The target is a bacterial PD(D/E)XK endonuclease domain-containing protein.

Target sequence: MPRRMTYTAEGTHQTLKNTAYESMVVSWLMQDGWQVFIPILDNGHQTDILISDGPNFHRIQVKTLEPGSEEHPITNRWQDSHVNVVVAFARNSNWGYVMPAFSEPKRALNSPGHIKFDQTKNDFLRAFHLLD

Starting minibinder sequence: SEALEKLEELKNRLRELFKSFSSDRNVSLDGDQINTYLKMGDYEFLIPVDLKQGVRVTILFNEFPGDEMIKEKVTIPIDEGYEYVKESLEKYQ

A model of the two together, with the target as the first chain:
């Protein structure tokens, strides 16, 4: 039986979809067994979420877009950072993409090596585990 | 397999082709996948290639600072991908 988590972000602020999506990723990764850290300040390192399995650390950036299609471009704004993984949410739909923090200036959301997920715990975790 | 050989041949032909058109390019190769970014003036070409979807060409135009428009979006079979990409680059050169 999956463990259900209740978190403060259910109390919706007028402003914030990005915080809600970050909270979803935090919750999903905690349920997957990761130690999860949130920077109090993003001091130019472009990391929204830091996760660890003890010896290893991975930096995750969460993006929110309103794409017109899955071919919509996503711009690299993590250049020269240490971000490992980017998770993009489609605010106007029920899907997203998990991708490596690629080095090109832009890619399509559905570029090869990117993995689509439905905005549910199980499908996000499936996609996250498939990412190399 | 024959499909993988065709992909590898296409990768090599495209790599040589891109040298002729832009020094501002990024190409990522990962197994049977290609992700290519080319900038030619105000146009940006996104050209991902894989065995399943073939050659996809998206051409972006930056009419206003920070605002891209999709000018073209097309999917081509691997066998026809080289000639299509070449003709597209020549058109926007």
């Amino acid at each position: 039986m999956p463990r259900r988590m209740t978190y403060t972000a259910e109390g919706t602020h007028q402003t914030l979809k990005n915080t809600a999506y970050e909270s979803m990723v935090v919750s999903w990764l905690m349920q997957d067994g990761w130690q999860v850290f949130i920077p109090i300040l993003d001091n130019g390192h472009q990391t929204d979420i830091l996760i660890s399995d003890g010896p290893n650390f991975h930096r995750i950036q969460v993006k929110t877009l309103e794409p017109g299609s899955e071919e919509h471009p996503i711009t690299n704004r993590w250049q020269d950072s240490h971000v490992n993984v980017v998770v993009a949410f489609a605010r106007n739909s029920n899907w997203g993409y998990v991708m490596p923090a690629f080095s090109e200036p832009k890619r399509a959301l559905n570029s090869p090596g990117h993995i689509k997920f439905d905005q549910t715990k199980n499908d996000f975790l499936r996609a996250f585990h498939l990412l190399d | 397999s024959e499909a993988l050989e065709k992909l590898e041949e296409l990768k090599n032909r495209l790599r040589e082709l891109f040298k002729s058109f832009s020094s501002d390019r990024n190409v990522s190769l990962d197994g049977d996948q290609i992700n290519t970014y080319l900038k030619m003036g105000d146009y940006e070409f996104l050209i991902p290639v894989d065995l399943k979807q073939g050659v996809r060409v998206t051409i972006l135009f930056n009419e206003f600072p920070g605002d891209e428009m999709i000018k073209e979006k097309v999917t081509i079979p691997i066998d026809e991908g080289y000639e299509y990409v070449k003709e597209s680059l020549e058109k926007y050169q």

All structures and binding effects described here come from computation, not measurement.

## Step 1

Do L46->R and E68->D give the binder a gain in affinity?

No, predicted affinity falls sharply, and the starting design remains the parent. In the parent, L46 on strand 3 and E68 in a loop lie against the target's K106, with E68 forming a salt bridge. The variant has no reliable bound structure. Arginine may repel the lysine, and the shorter aspartate may struggle to reach it.

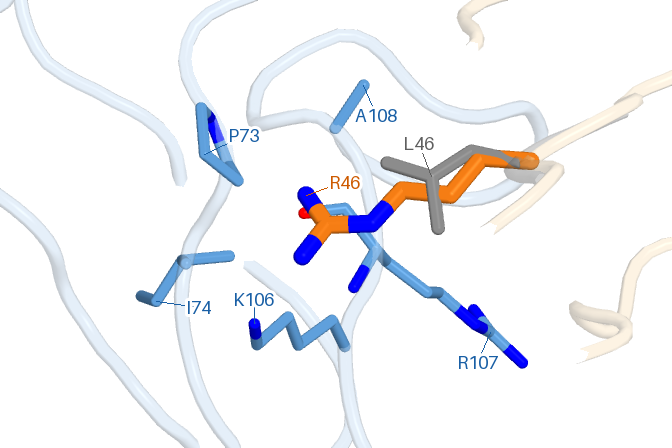
L46->R is overlaid on the parent's pose near target K106 and R107, with the old side chain gray, the new one orange and target residues blue. In every panel, a dashed line is a polar contact in that particular model; the discussion ignores those that don't recur across predictions.

## Step 2

What consequence do E44->R and R56->H have for binding?

Predicted binding becomes much weaker, so the parent stays. Its E44, on strand 3, forms a salt bridge with target K106, while its R56, on strand 4, hydrogen-bonds to target N110. The variant cannot be placed with confidence. Reversing the charge beside K106 probably turns attraction into repulsion, and histidine lacks arginine's reach.

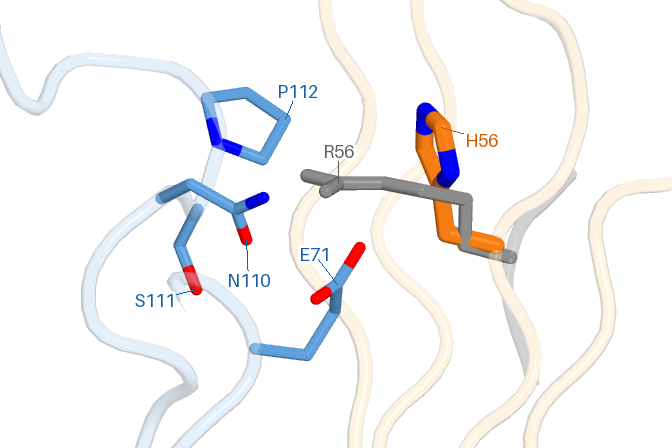
R56->H is overlaid on the parent's pose near target N110, S111 and P112.

## Step 3

Are P48->L and E68->N good or bad news for binding?

They are very bad news in the prediction, and neither is kept. The parent's P48, on strand 3, rests against target P112, and its E68 pairs with target K106. How the variant would sit is uncertain, but neutral asparagine cannot preserve a salt bridge, and leucine may fit poorly where a compact proline sits.

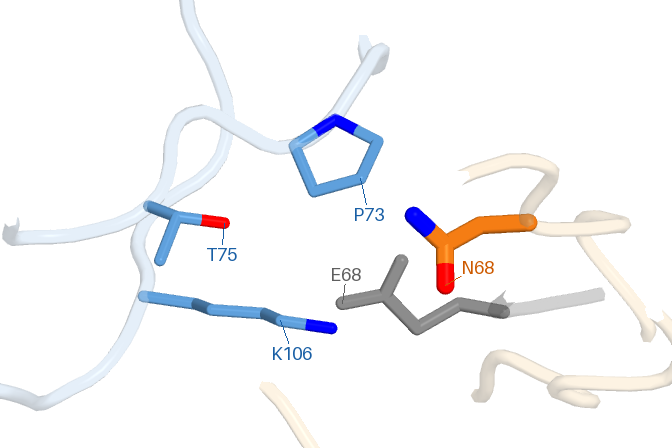
E68->N is shown with target P73, T75 and K106.

## Step 4

If you tried S28->Y and Y37->I, what outcome would you anticipate?

A steep decline in binding is predicted, leaving the parent in place. Its S28, on strand 1, hydrogen-bonds to target E104, and its Y37, on strand 2, lies across target E104, P105 and K106. No dependable pose emerges for the variant. Isoleucine may cover that stretch less well than a flat ring, while tyrosine may crowd the serine's site.

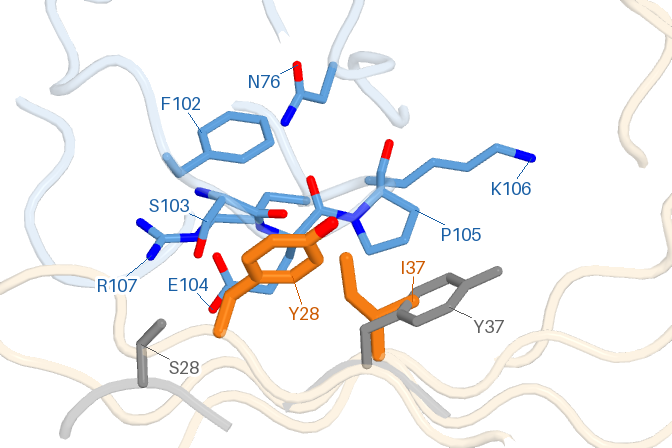
Y37->I and S28->Y are overlaid on the parent's pose near target E104, P105 and K106.

## Step 5

Are L46->I and D50->E a gain-of-affinity pair?

No, they greatly reduce modelled affinity and are dropped. On the parent's strand 3, L46 meets target K106 and D50 meets target P112. Both edits conserve chemical character, yet the variant has no convincing placement. Shape may matter here, since isoleucine branches closer to the backbone than leucine and glutamate is longer than aspartate.

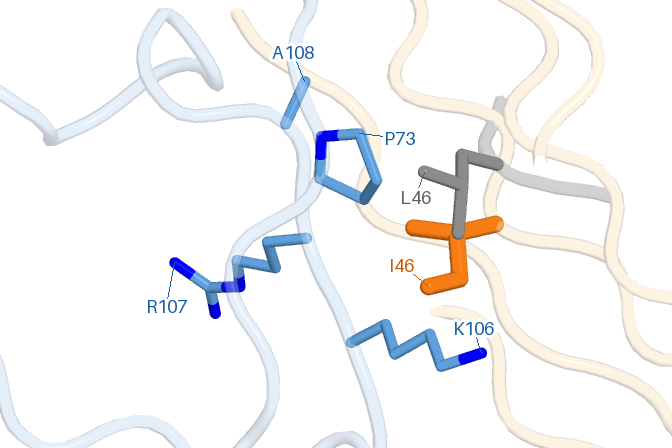
L46->I is overlaid on the parent's pose near target K106, R107 and A108.

## Step 6

What do L46->A and N62->D do to binding?

Binding is expected to become far weaker, so the parent is unchanged. Its L46 sits against target K106, which its loop residue N62 only grazes. The variant's contacts cannot be assigned reliably. Alanine plausibly removes support for the lysine's hydrocarbon stem, although the new aspartate could also contribute to the loss.

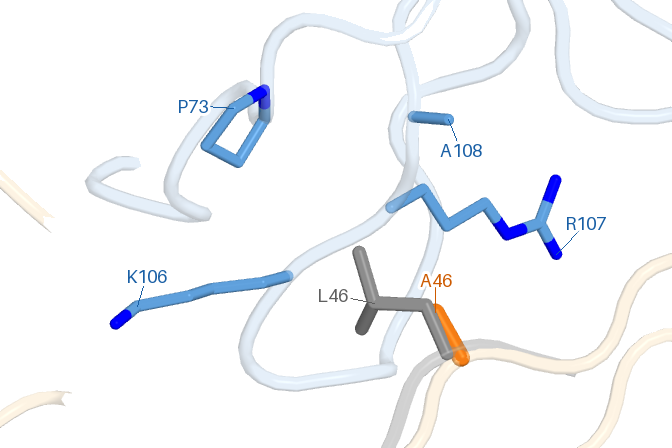
L46->A is overlaid on the parent's pose near target P73, K106 and R107.

## Step 7

Would Q33->I and N35->Y be good or bad news for the binder?

They are very good news: predicted binding is much stronger, and this variant becomes the parent. Both edits lie on strand 2. The binder's I33 stays against target P112 but gives up glutamine's hydrogen bond to the backbone of target G113. Its Y35 keeps asparagine's contact with target R107 and hydrogen bond to the P112 backbone, and also reaches target E104.

Elsewhere, binder E68 gains contact with target P73, while binder N26 leaves target P105 and binder S28 loses its hydrogen bond to E104. A nonpolar partner for the proline and a broad ring against long side chains may outweigh the lost bonds, though neither edit can be credited alone.

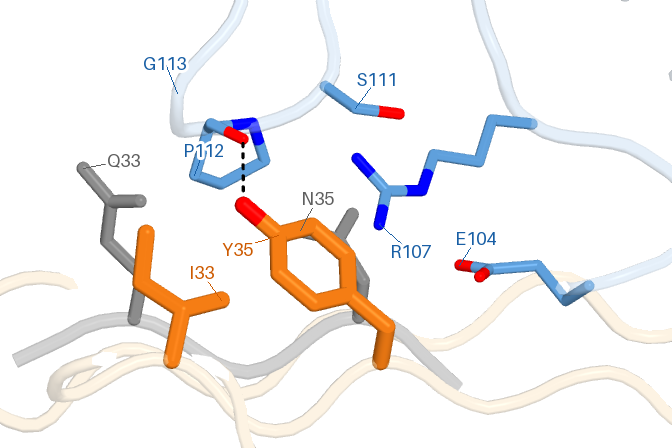
N35->Y and Q33->I are shown with target E104, R107, P112 and G113.

## Step 8

Do S28->R and E44->S raise affinity?

No, computed affinity drops far below the new parent's, and both are discarded. Where serine only brushes target E104, the binder's R28 forms a salt bridge with it and hydrogen-bonds to target S103, but also approaches the positive target R107. Binder S44 loses glutamate's packing and salt bridge with target K106, and binder N26 and Y37 lose touch with E104. The new attractions apparently cannot offset these costs.

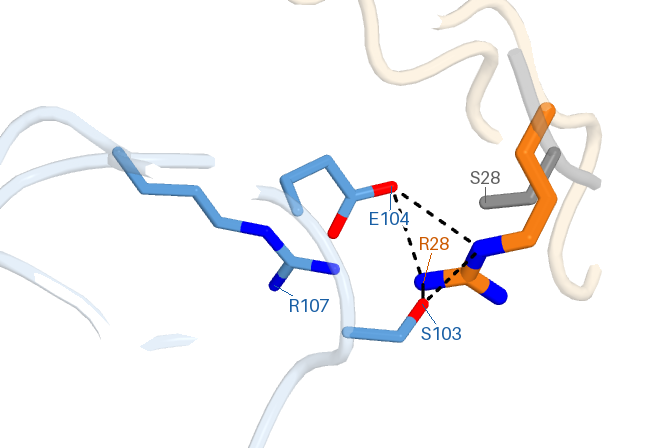
S28->R is shown with target S103, E104 and R107.

## Step 9

What consequence do Y37->H and R56->V have at the interface?

Modelled binding becomes much weaker, and the parent stands. The binder's H37 still meets target P105 and K106 but no longer E104. Its V56 loses arginine's packing and hydrogen bonds with target N110 and merely skims target P112. Valine's short, nonpolar side chain is a likely cause, though the smaller ring may share responsibility.

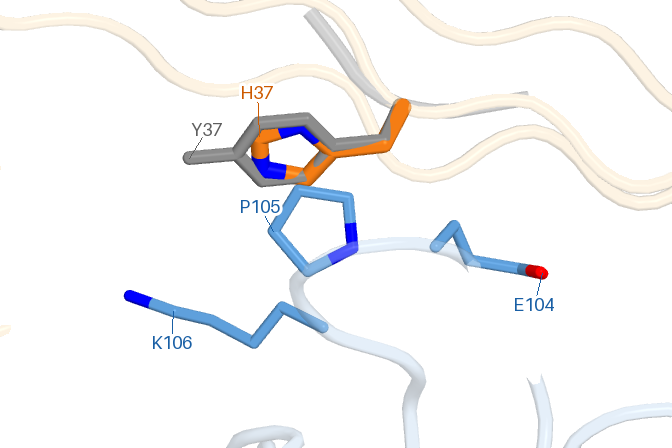
Y37->H is shown with target E104, P105 and K106.

## Step 10

What would you expect from trying N12->D and K73->V?

An improvement in binding is predicted, and both edits join the parent. On the binder's strand 5, K73 trades a salt bridge with target E71 for valine's packing against the same residue. Binder position 12, in helix 1, makes no lasting target contact before or after. Valine's preference for strands may help, but the contacts do not clearly explain the gain or say which edit brings it.

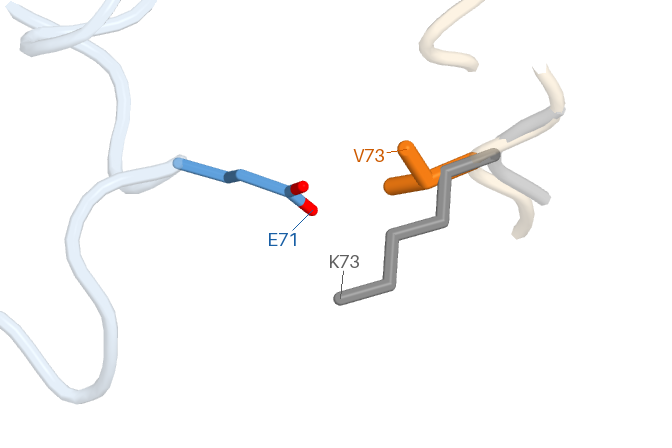
K73->V is shown with target E71.

## Step 11

Are D30->E and I59->T good or bad news for affinity?

They are bad news, with a large predicted loss, so neither carries forward. The parent's D30, on strand 1, and I59, on strand 4, have no persistent target contact, and the variant's pose is unresolved. Contacts therefore do not explain the result. A more polar residue at position 59 might unsettle the binder's own fold.

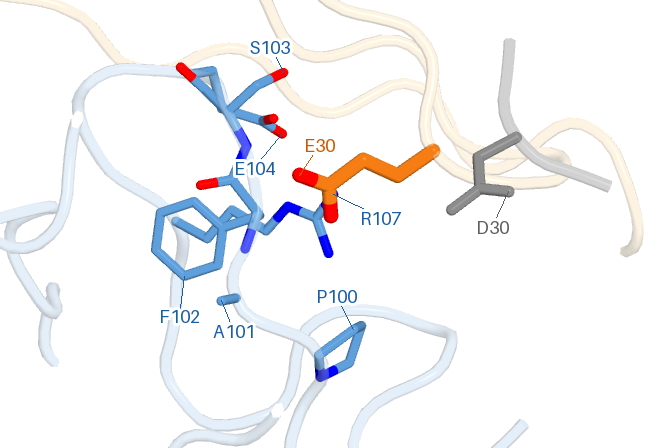
D30->E is overlaid on the parent's pose near target S103, E104 and R107.

## Step 12

If you made N26->S and E44->L, how would you expect binding to respond?

A large decline is computed, and the parent is retained. Its N26, on strand 1, touches target E104, and its E44 pairs with target K106. The variant finds no trustworthy pose. Leucine cannot supply the lysine with an opposite charge, and neither can the arginine or serine tried there earlier. That suggests the acid matters, although each replacement comes with another edit.

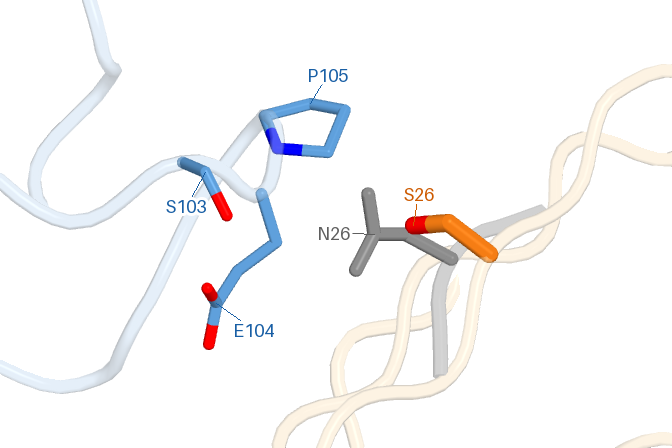
N26->S is overlaid on the parent's pose near target S103, E104 and P105.

## Step 13

Is there a gain in affinity from Y35->E and Y37->Q?

No, predicted affinity is far lower, so the parent keeps its tyrosines. Its Y35 covers target E104 and R107, and its Y37 now covers target P105 and K106. With flexible polar side chains in their place, the bound arrangement is uncertain. Losing the rings probably strips strand 2 of much of its packing surface.

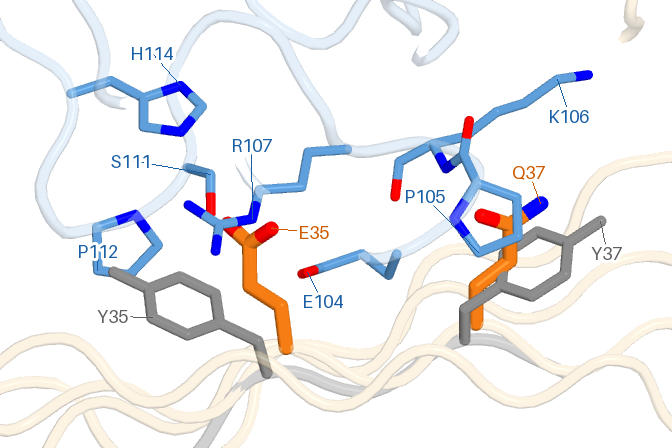
Y35->E and Y37->Q are overlaid on the parent's pose near target E104, P105, K106 and R107.

## Step 14

How do I33->V and R56->A affect binding?

Predicted binding becomes weaker, and the edits are set aside. The binder's V33 still meets target P112, as isoleucine does. Its A56, however, loses arginine's hold on target N110, and its D50 loses contact with P112. The missing arginine seems the likelier cause, since alanine's side chain cannot form hydrogen bonds.

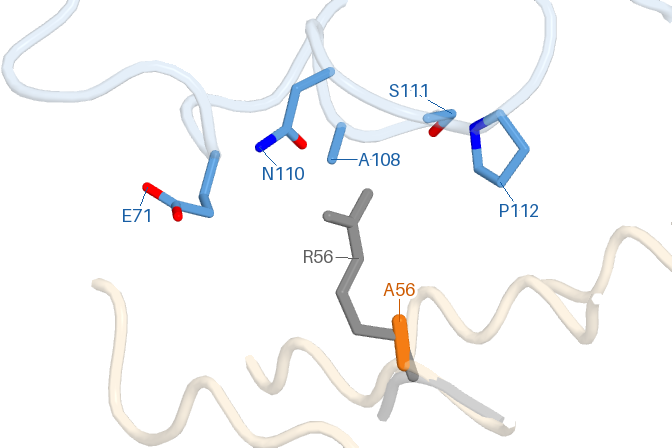
R56->A is shown with target N110, S111 and P112.

## Step 15

Do Y37->A and L60->E bring good or bad news?

The news is bad: modelled binding is far weaker, and the parent remains. Its Y37 lies on target P105 and K106, and its L60, on strand 4, on target P73. The variant cannot be positioned reliably. Alanine removes the ring and glutamate puts a charge at a nonpolar contact, so packing against both prolines probably suffers.

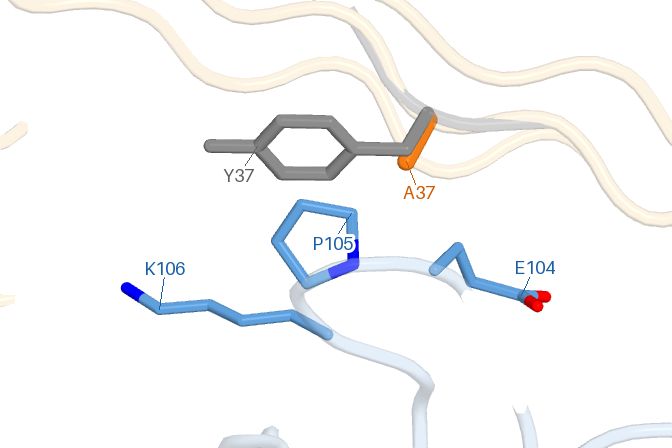
Y37->A is overlaid on the parent's pose near target E104, P105 and K106.

## Step 16

If you tried Y35->E and V74->K, what would you anticipate for binding?

A sharp decline is predicted, and neither edit is adopted. The binder's E35 stays against target R107, adding a salt bridge to it and a hydrogen bond to target S111. It loses tyrosine's bond to the target's P112 backbone, however, and replaces packing on target E104 with a nearby like charge. Binder N26 regains contact with target P105.

Repulsion and the lost ring may outweigh these gains. Binder position 74, on strand 5, has no stable target contact either way, but lysine there could affect the fold.

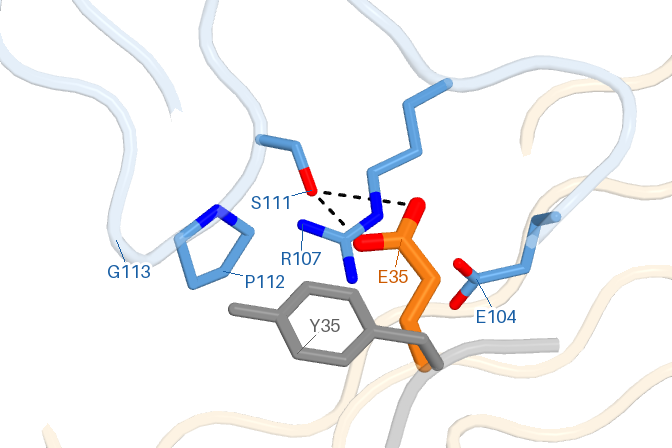
Y35->E is shown with target E104, R107, S111 and P112.

## The resulting design

Which design comes out best?

It is the parent from step 10, carrying N12->D, Q33->I, N35->Y and K73->V. It is predicted to bind far better than the start, and its interface is modelled with confidence.

Final sequence: SEALEKLEELKDRLRELFKSFSSDRNVSLDGDIIYTYLKMGDYEFLIPVDLKQGVRVTILFNEFPGDEMIKEVVTIPIDEGYEYVKESLEKYQ

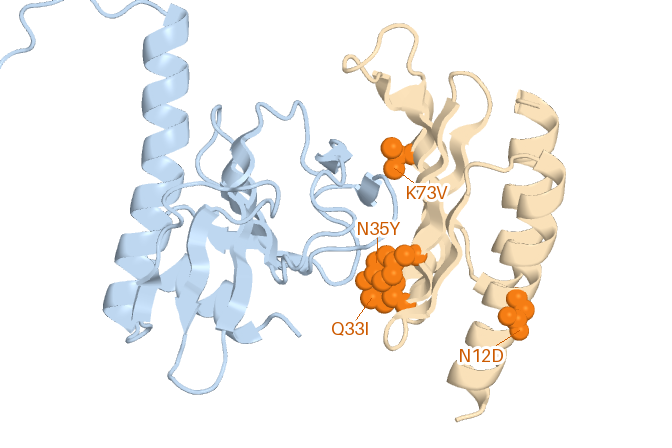
The whole final complex is shown with the target pale blue, the binder pale orange and side chains that differ from the start as orange spheres.

What does this target want from a binder?

Because the edits come in pairs, preferences at single positions are inferences. The predictions favor surrounding target K106 with acids at binder positions 44 and 68 for its charge, and with the binder's L46 and Y37 for packing. They favor tyrosine at binder position 35, spanning target E104 and R107, and a long hydrogen-bond donor, arginine, at position 56 for target N110. Nonpolar side chains suit the target's prolines, with binder I33 and P48 at P112 and binder L60 at P73, while binder V73 serves against target E71.

The predictions disfavor removing the acids around target K106, shrinking the binder's tyrosines or R56, and reshaping its L46. They also argue against placing a charge near the target's E104 and R107, where a salt bridge to one can bring a like charge close to the other.